The target was the hydroxyacylglutathione hydrolase GloC from Pseudomonadales, in a sequence that may represent one domain of the protein.

Target sequence: MVSIIHTHAHLDHFLASGQLKEKTGATLHLHKEDQFLWDNLEMQCQMFGVPYTPVPAPDRWLSDDEELACGCGVALHTPGHTPGSMSFWFADAKLLIAGDTLFRRGVGRTDLWGGNQATIVRSIKQRLYTLDEDAIVVTGHGADTRLGDEMRDNPFVRA

Starting minibinder, 94 residues: QSALRAFLRGRRGIVILEFPDRTVIPTAIPYERRIAVLYRFAPGAKRPTRTVYFPSEVRPLSDDVLEVPLDRREGLYLIYDFLTGRVRIERRPQ

Structure prediction before any mutation:
């Protein structure tokens, strides 16, 4: 069985997940605080002029600090871009999947439905900037970055 | 004008795919055309292999879309749109 694990429920991050579930029998995983975004995919698609195809409800809610099935990484609840935004930390690999929370010299926008600037700053400082400085950060927008570089040089949030 | 293209420019629809025998994180090199990157964890591995797919090494479906092999034996392919960062999984006959 395949599991599809999402960072958050903006349309570009799960638009194809329903077809993938249909073809593979995959389970769809999301943090529960993003359910309202997932449930409103049609409105998101209309807002951005994207063709809408329904997606079934998530099968399982991700929890903060949950280990991934591989045992290689852990899910971190890092709200702010969306209320249910997740990041994924692979400590041995020094790899951080930050979704739309932390970018190279940027942070996720917080002016969309459910976004909150104070919350994203707290998430980055408390959950991400406490990780290994040498980590490579894979972002949902733009270039990869090094976590230590953002701790020092990010214009929006520094450690 | 297409607000979607402006919204999606440089973005990566990152998901984590957990198969019974591997974990795969499809990504891309943003703003570099036609280059896909996959992180793959073998069973029990704590460190991934990182595979970079250049267009000459994979099947292009259009100027901005690549078909990237995940498992050739099962005909399992990643359809990666490296202009928008969007990914899909497809099964194809071999």
């Amino acid at each position: 069985m395949v599991s599809i694990i999402h960072t958050h429920a903006h349309l570009d991050h799960f638009l194809a997940s329903g077809q993938l579930k249909e073809k593979t029998g995959a389970t769809l995983h999301l943090h529960k605080e993003d359910q309202f975004l997932w449930d409103n995919l049609e409105m998101q698609c209309q807002m951005f002029g994207v063709p809408y195809t329904p997606v079934p409800a998530p099968d399982r809610w991700l929890s903060d600090d949950e280990e991934l099935a591989c045992g290689c990484g852990v899910a971190l609840h890092t709200p702010g871009h969306t209320p249910g935004s997740m990041s994924f930390w692979f400590a041995d690999a020094k790899l951080l999947i930050a979704g739309d929370t932390l970018f190279r010299r940027g942070v996720g926008r917080t002016d969309l439905w459910g976004g909150n600037q104070a919350t994203i700053v707290r998430s980055i400082k408390q959950r991400l900037y406490t990780l290994d400085e040498d980590a490579i950060v894979v972002t949902g927008h733009g270039a990869d970055t090094r976590l230590g570089d953002e701790m020092r040089d990010n214009p929006f949030v520094r450690a | 004008q297409s607000a979607l293209r402006a919204f999606l420019r440089g973005r990566r629809g990152i998901v984590i795919l957990e198969f019974p025998d591997r974990t795969v994180i499809p990504t891309a090199i943003p703003y570099e055309r036609r280059i896909a990157v996959l992180y793959r964890f073998a069973p029990g591995a704590k460190r991934p292999t990182r595979t970079v797919y250049f267009p000459s090494e994979v099947r292009p479906l259009s100027d901005d879309v690549l078909e990237v092999p995940l498992d050739r034996r099962e005909g399992l392919y990643l359809i990666y749109d490296f202009l928008t960062g969007r990914v899909r999984i497809e099964r194809r006959p071999q």

The site on the target included the N-terminal strand around S3 to I5, helical residues from L11 to T24, and a nonpolar patch formed by F88, F90, L95, I97 and V138. It also took in F48 and V50, the loop around A69 to C72, and the loop from T139 to D144.

All structures and binding outcomes here are computed predictions, with no experimental measurements behind them. Each step made one mutation in the reference, the best design up to that point, and was judged against it.

## Step 1: R12D

The predicted effect of R12D on binding was strongly negative. In the binder's first strand, R12 had formed a salt bridge with target D144 and hydrogen bonds with target T139, G140 and G142. The variant could not be placed reliably. Aspartate is much shorter and would repel D144, so it probably could not hold this loop. The starting design remained the reference.

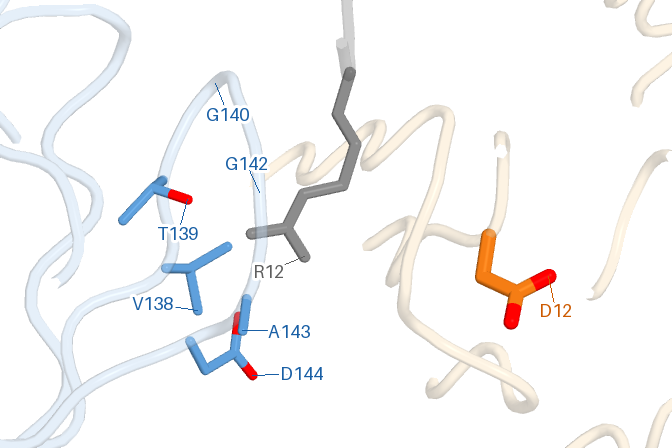
R12D overlaid on the earlier pose, with the old side chain in gray, the new one in orange, and target V138, T139, G140, G142, A143 and D144 in blue. These views use one predicted model apiece and draw its polar contacts as dashes; the text counts only contacts that most of the models share.

## Step 2: F41E

With F41E, modelled target engagement fell far below that of the reference, and the mutation was dropped. Binder F41, in strand 3, had rested against target C72 and F90. No dependable pose emerged with glutamate, plausibly because burying a charge against these nonpolar side chains is costly.

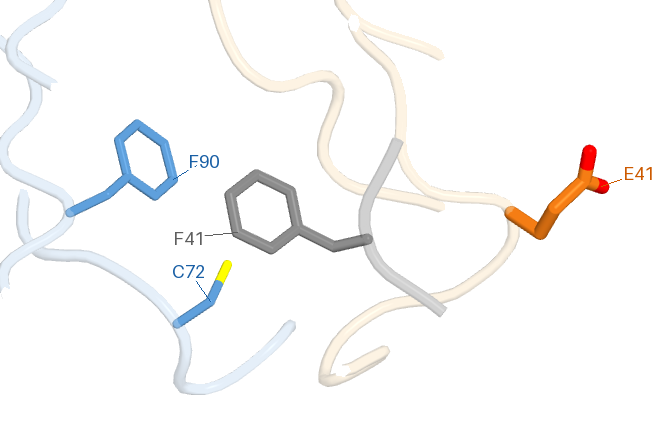
F41E overlaid on the earlier pose, beside target C72 and F90.

## Step 3: E18S

E18S appeared highly detrimental to predicted binding and was not kept. Binder E18, in strand 1, had paired its backbone with target S3, touched target I5 and A69, and hydrogen-bonded to the A69 backbone. The variant's binding mode was uncertain. Serine can still pair through its backbone, which suggests that the reach of the longer side chain mattered.

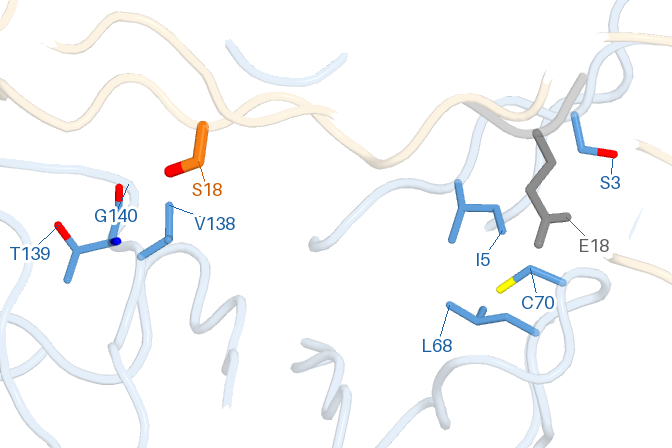
E18S overlaid on the earlier pose, with target residues including S3, I5, L68 and C70.

## Step 4: L78V

The predicted outcome for L78V was a gain of affinity, and the variant became the reference. Neither leucine nor valine at this position in binder strand 6 made a lasting contact with the target. Elsewhere, binder F41 picked up target A93, and binder R91 gained a hydrogen bond to the backbone of target K23. Valine favors strands and may have helped through the binder's own fold, though the contacts did not establish this.

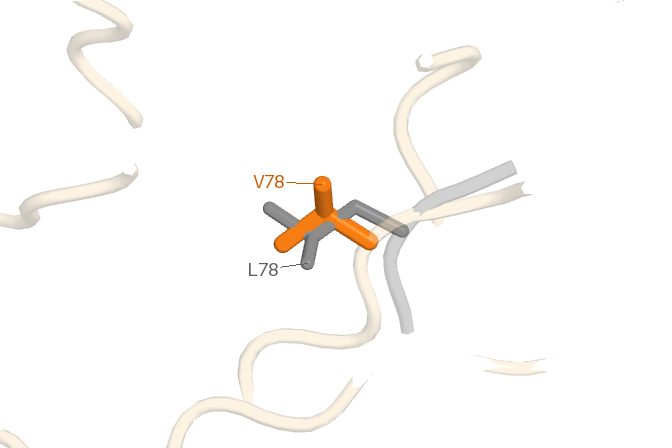
L78V, with no target residue close enough to draw.

## Step 5: F7R

Once F7R was introduced, the computed interaction weakened sharply, so phenylalanine stayed. In this reference, F7 of the binder's first helix lay against target F48. Arginine left no trustworthy pose. Replacing an aromatic pairing with a flexible, charged side chain may have loosened the helix from the target.

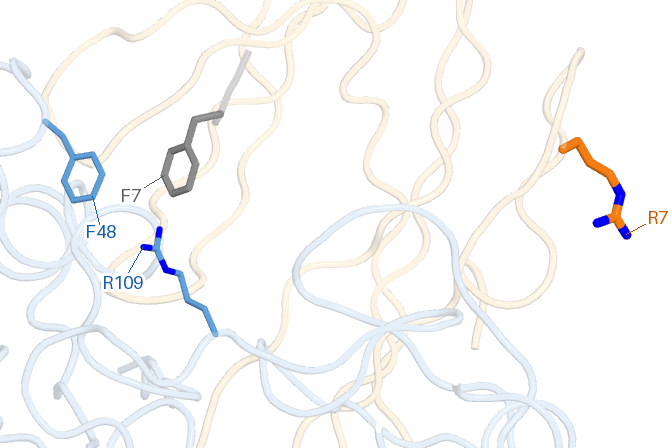
F7R overlaid on the earlier pose, with target F48 and R109.

## Step 6: P26V

P26V had a positive effect on predicted binding and was carried forward with L78V. Proline, in binder strand 2, had made no persistent target contact, whereas valine reached target F90 and I97. A branched hydrocarbon suits that nonpolar patch, and removing proline may also have made the strand more regular.

Binder F7, I14 and L17 gained contacts with target D12, I97 and V2, respectively, while binder V15, I16 and T23 lost theirs with target I4, F90 and C70.

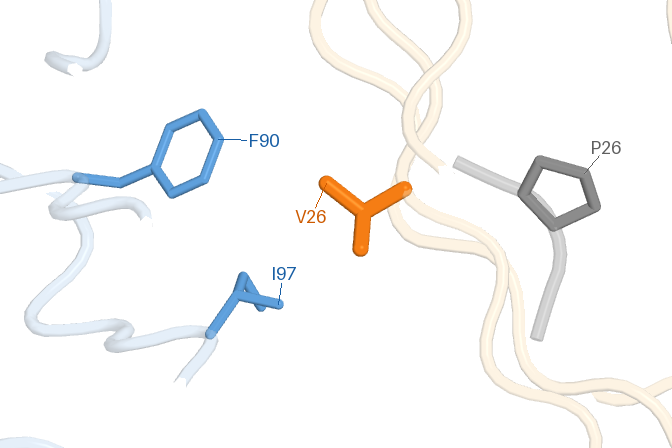
P26V beside target F90 and I97, with the old binder overlaid on the new pose.

## Step 7: P69V

Predicted target engagement was greatly reduced by P69V, and the reference stood. Neither residue at this position in binder strand 5 held a contact with the target. The pose nevertheless shifted: binder L4 lost target V50, and binder F7 lost target L11 and D12. This proline may have maintained a shape that positioned the first helix, an indirect effect that the contacts could only suggest.

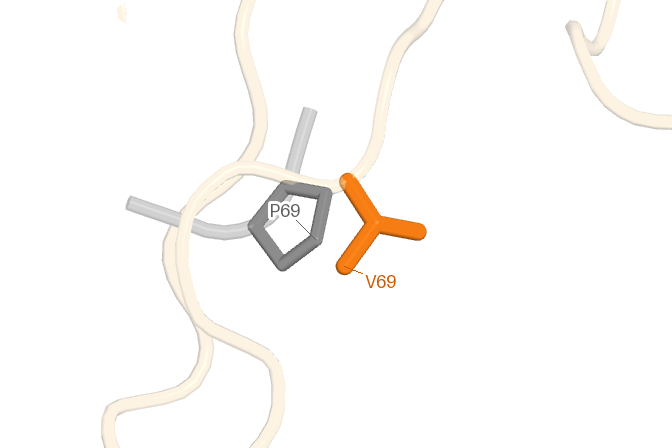
P69V, with no target residue near enough to show.

## Step 8: F7R

F7R, now made in the reference carrying P26V, appeared detrimental to modelled binding and was discarded. Binder F7 had contacted target L11, D12, F48 and V50, and arginine kept only F48. The ring probably covered this largely nonpolar surface better.

Binder R11 gained a hydrogen bond to target H13 and a salt bridge with target D100, and binder P48 met target A93. Against that, binder I14 lost target V138, and binder Y31 lost target D12 and L15.

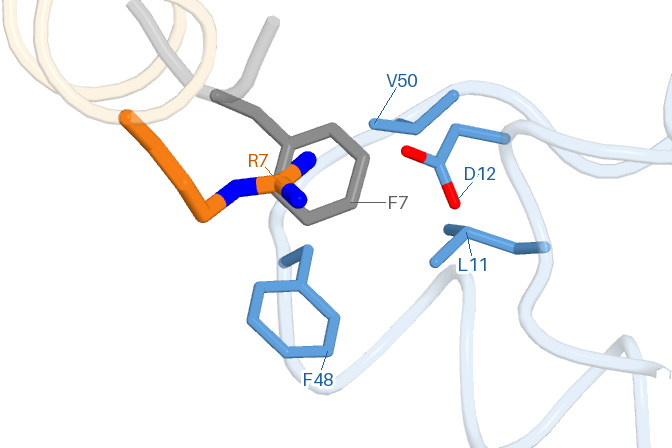
F7R among target L11, D12, F48 and V50.

## Step 9: I89V

For I89V, the prediction was a gain of affinity, and the mutation joined the reference. In binder strand 7, valine preserved the packing that isoleucine had made with target Q19, L20 and K23, and added a hydrogen bond from its backbone to Q19. The smaller side chain may have let the strand settle closer to the target helix.

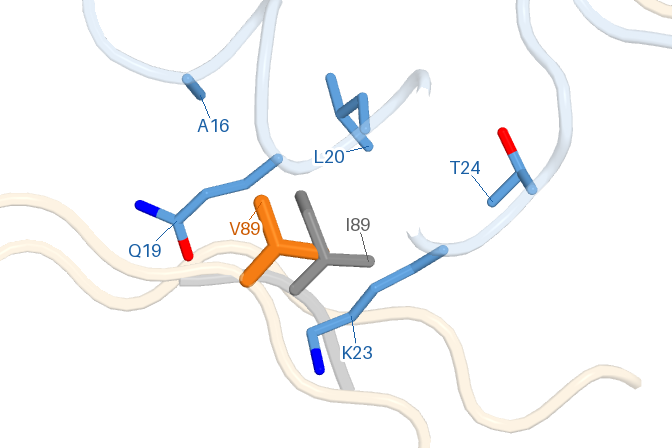
I89V beside target A16, Q19, L20, K23 and T24.

## Step 10: P30D

Once P30D was introduced, the predicted interaction strengthened, and this variant became the reference. Neither proline nor aspartate at this position in binder strand 2 engaged the target consistently, and binder Y31 lost its hydrogen bond to the backbone of target D12. The contacts did not explain the gain.

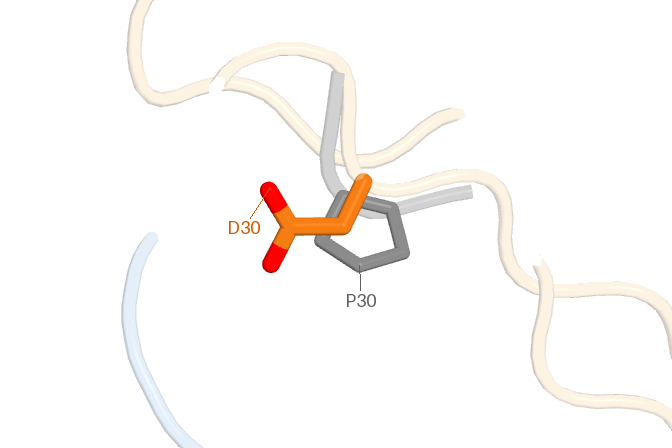
P30D, with no target residue within drawing range.

## Step 11: F7Q

The computed effect of F7Q on binding was about neutral, and F7 was retained. Glutamine kept target F48 but gave up target L11, D12 and V50. Binder L8 and R11 also lost packing with target L15 and D12, respectively. Binder Y31 regained its hydrogen bond to target D12 and packed against it, which may have compensated. Since glutamine and arginine both kept only F48, lost packing alone seemed insufficient to explain the arginine penalty; charge or length may have contributed.

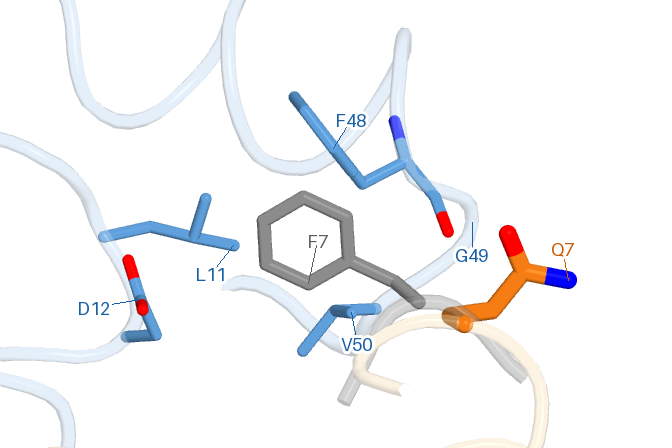
F7Q with target L11, D12, F48, G49 and V50.

## Step 12: L76Y

L76Y reduced modelled target engagement relative to the reference and was set aside. Binder L76, in strand 6, had sat against target L20 and T24. Tyrosine kept T24, touched target K23 and hydrogen-bonded to its backbone, but lost L20. Binder R91 meanwhile lost its own bond to K23.

New hydrogen bonds from binder R22 and G44 to target C70, and from binder Y31 to target D12, did not rescue the variant. The larger, more polar ring probably fitted this helix face less well.

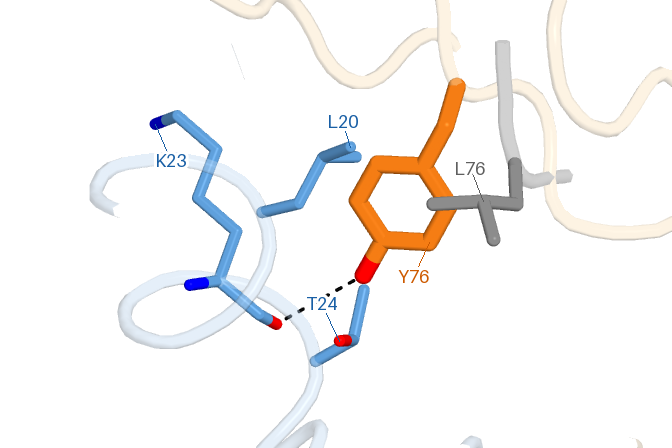
L76Y beside target L20, K23 and T24.

## Step 13: L76A

L76A appeared detrimental to predicted binding, so leucine stayed. Alanine held neither target L20 nor T24. Binder L8 also lost target D12 and L15, and binder I14 lost its backbone hydrogen bond to target H13. The gains were between binder L17 and target V2, and between the backbones of binder R22 and G44 and target C70. Together with the tyrosine result, this suggested a preference for a medium-sized nonpolar side chain.

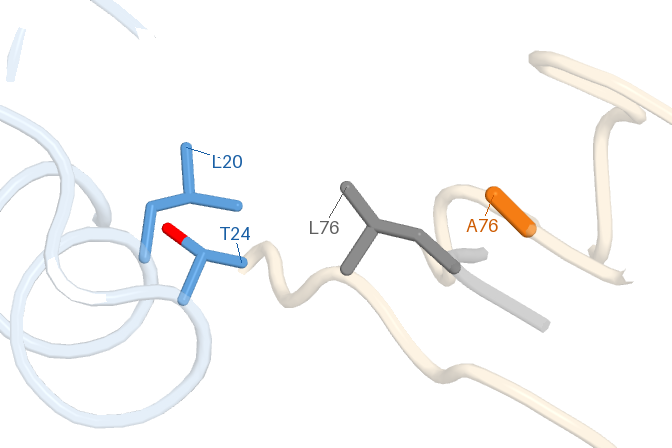
L76A beside target L20 and T24.

## Step 14: P20W

The predicted outcome for P20W was essentially no change in affinity, and it was not adopted. Binder P20, in a loop, had rested on target M1, whereas tryptophan only grazed target V2. Binder L17 gained target M1, and binder E18 gained hydrogen bonds with target V2 and S3. Binder F19 lost target V2, and binder L76 lost target L20. These exchanges may have roughly cancelled.

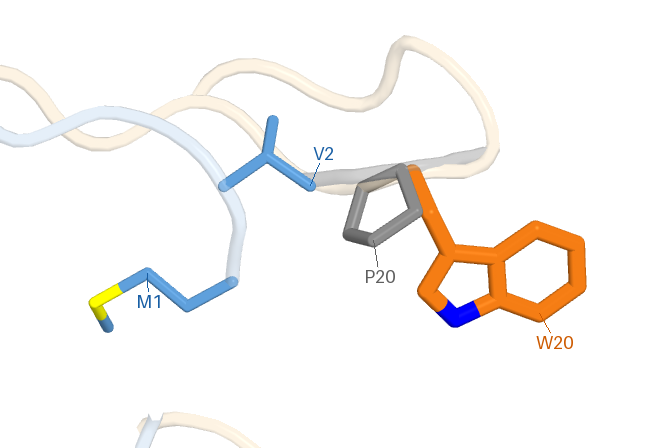
P20W near target M1 and V2.

## Step 15: A3R

With A3R in place, the modelled interaction persisted largely unaltered, and the reference was kept. Binder A3, in the first helix, had only brushed target G49 and V50. Arginine made firmer contact with G49, but this was probably too peripheral to matter.

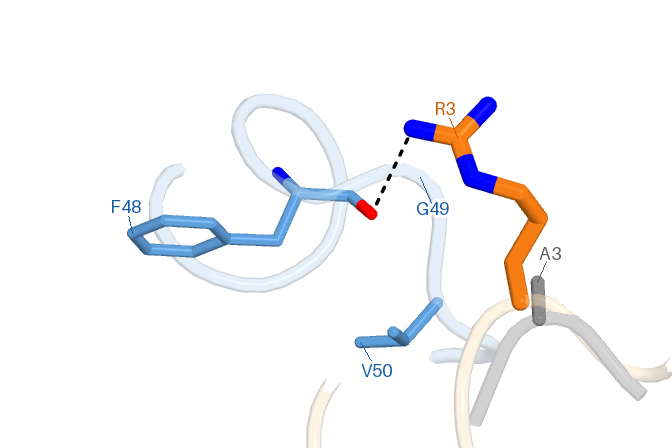
A3R near target F48, G49 and V50.

## Step 16: A3S

The effect of A3S on predicted binding was about neutral, and alanine stayed. Serine skimmed target G49 and V50 just as alanine had, and its hydroxyl found no steady partner on the target.

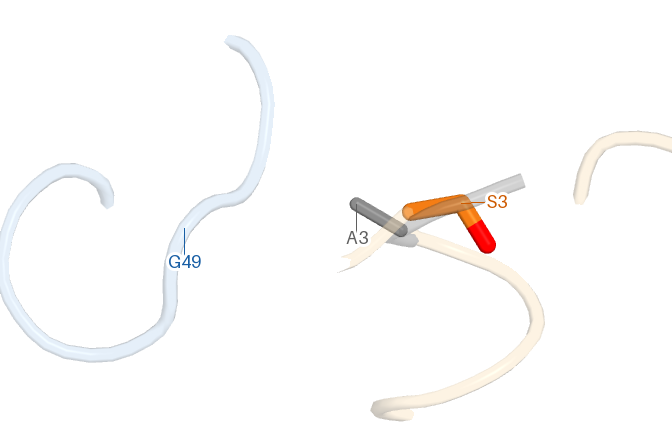
A3S near target G49.

## Step 17: A3N

Computed target engagement with A3N was comparable to that of the reference, and the mutation was not carried forward. Asparagine replaced the glancing contacts of alanine with a hydrogen bond to the backbone of target G49, and binder G44 gained a backbone bond with target C70. A bond at the rim of an interface competes with water, which may explain why it added so little.

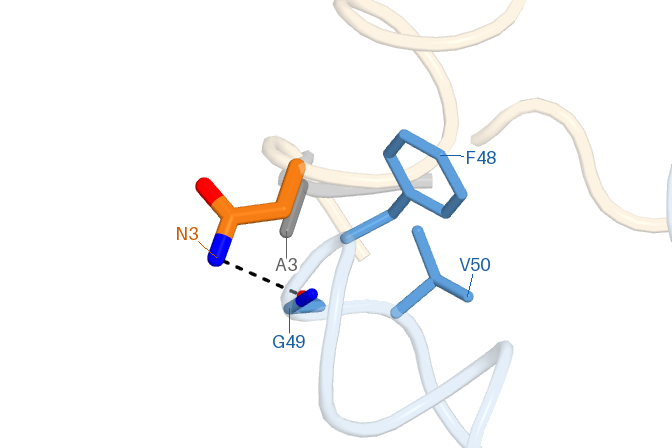
A3N near target F48, G49 and V50.

## The resulting design

The best design was the reference from step 10, carrying P26V, P30D, L78V and I89V. It was predicted to bind far better than the starting design, and its interface was modelled with confidence.

Final sequence: QSALRAFLRGRRGIVILEFPDRTVIVTAIDYERRIAVLYRFAPGAKRPTRTVYFPSEVRPLSDDVLEVPLDRREGLYVIYDFLTGRVRVERRPQ

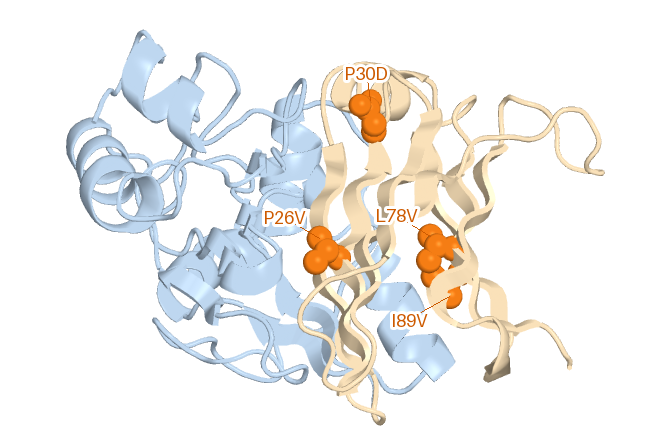
The whole final complex, with the target in pale blue, the binder in pale orange, and the side chains changed by P26V, P30D, L78V and I89V as orange spheres.

## What the predictions favored

The predictions favored a binder whose first strand paired with target S3 and I5 through binder E18 and I16, with glutamate's reach preferred over serine at 18. At binder position 12, they favored a long, positive side chain able to meet target D144 and the adjoining loop backbone.

Nonpolar packing carried much of the rest. On the binder, that meant an aromatic ring at 41 against target C72 and F90, valine at 26 against target F90 and I97, and leucine at 76 and valine at 89 against the target helix around L20. Binder position 7 accepted phenylalanine or glutamine, while 3 and 20 were indifferent to the substitutions tried.

The binder changes to avoid were an acidic residue at 12 or 41, serine at 18, arginine at 7, and either tyrosine or alanine at 76. Positions away from the target also counted and had to be judged individually: the models favored valine at 78 and aspartate in place of proline at 30, but strongly preferred proline over valine at 69.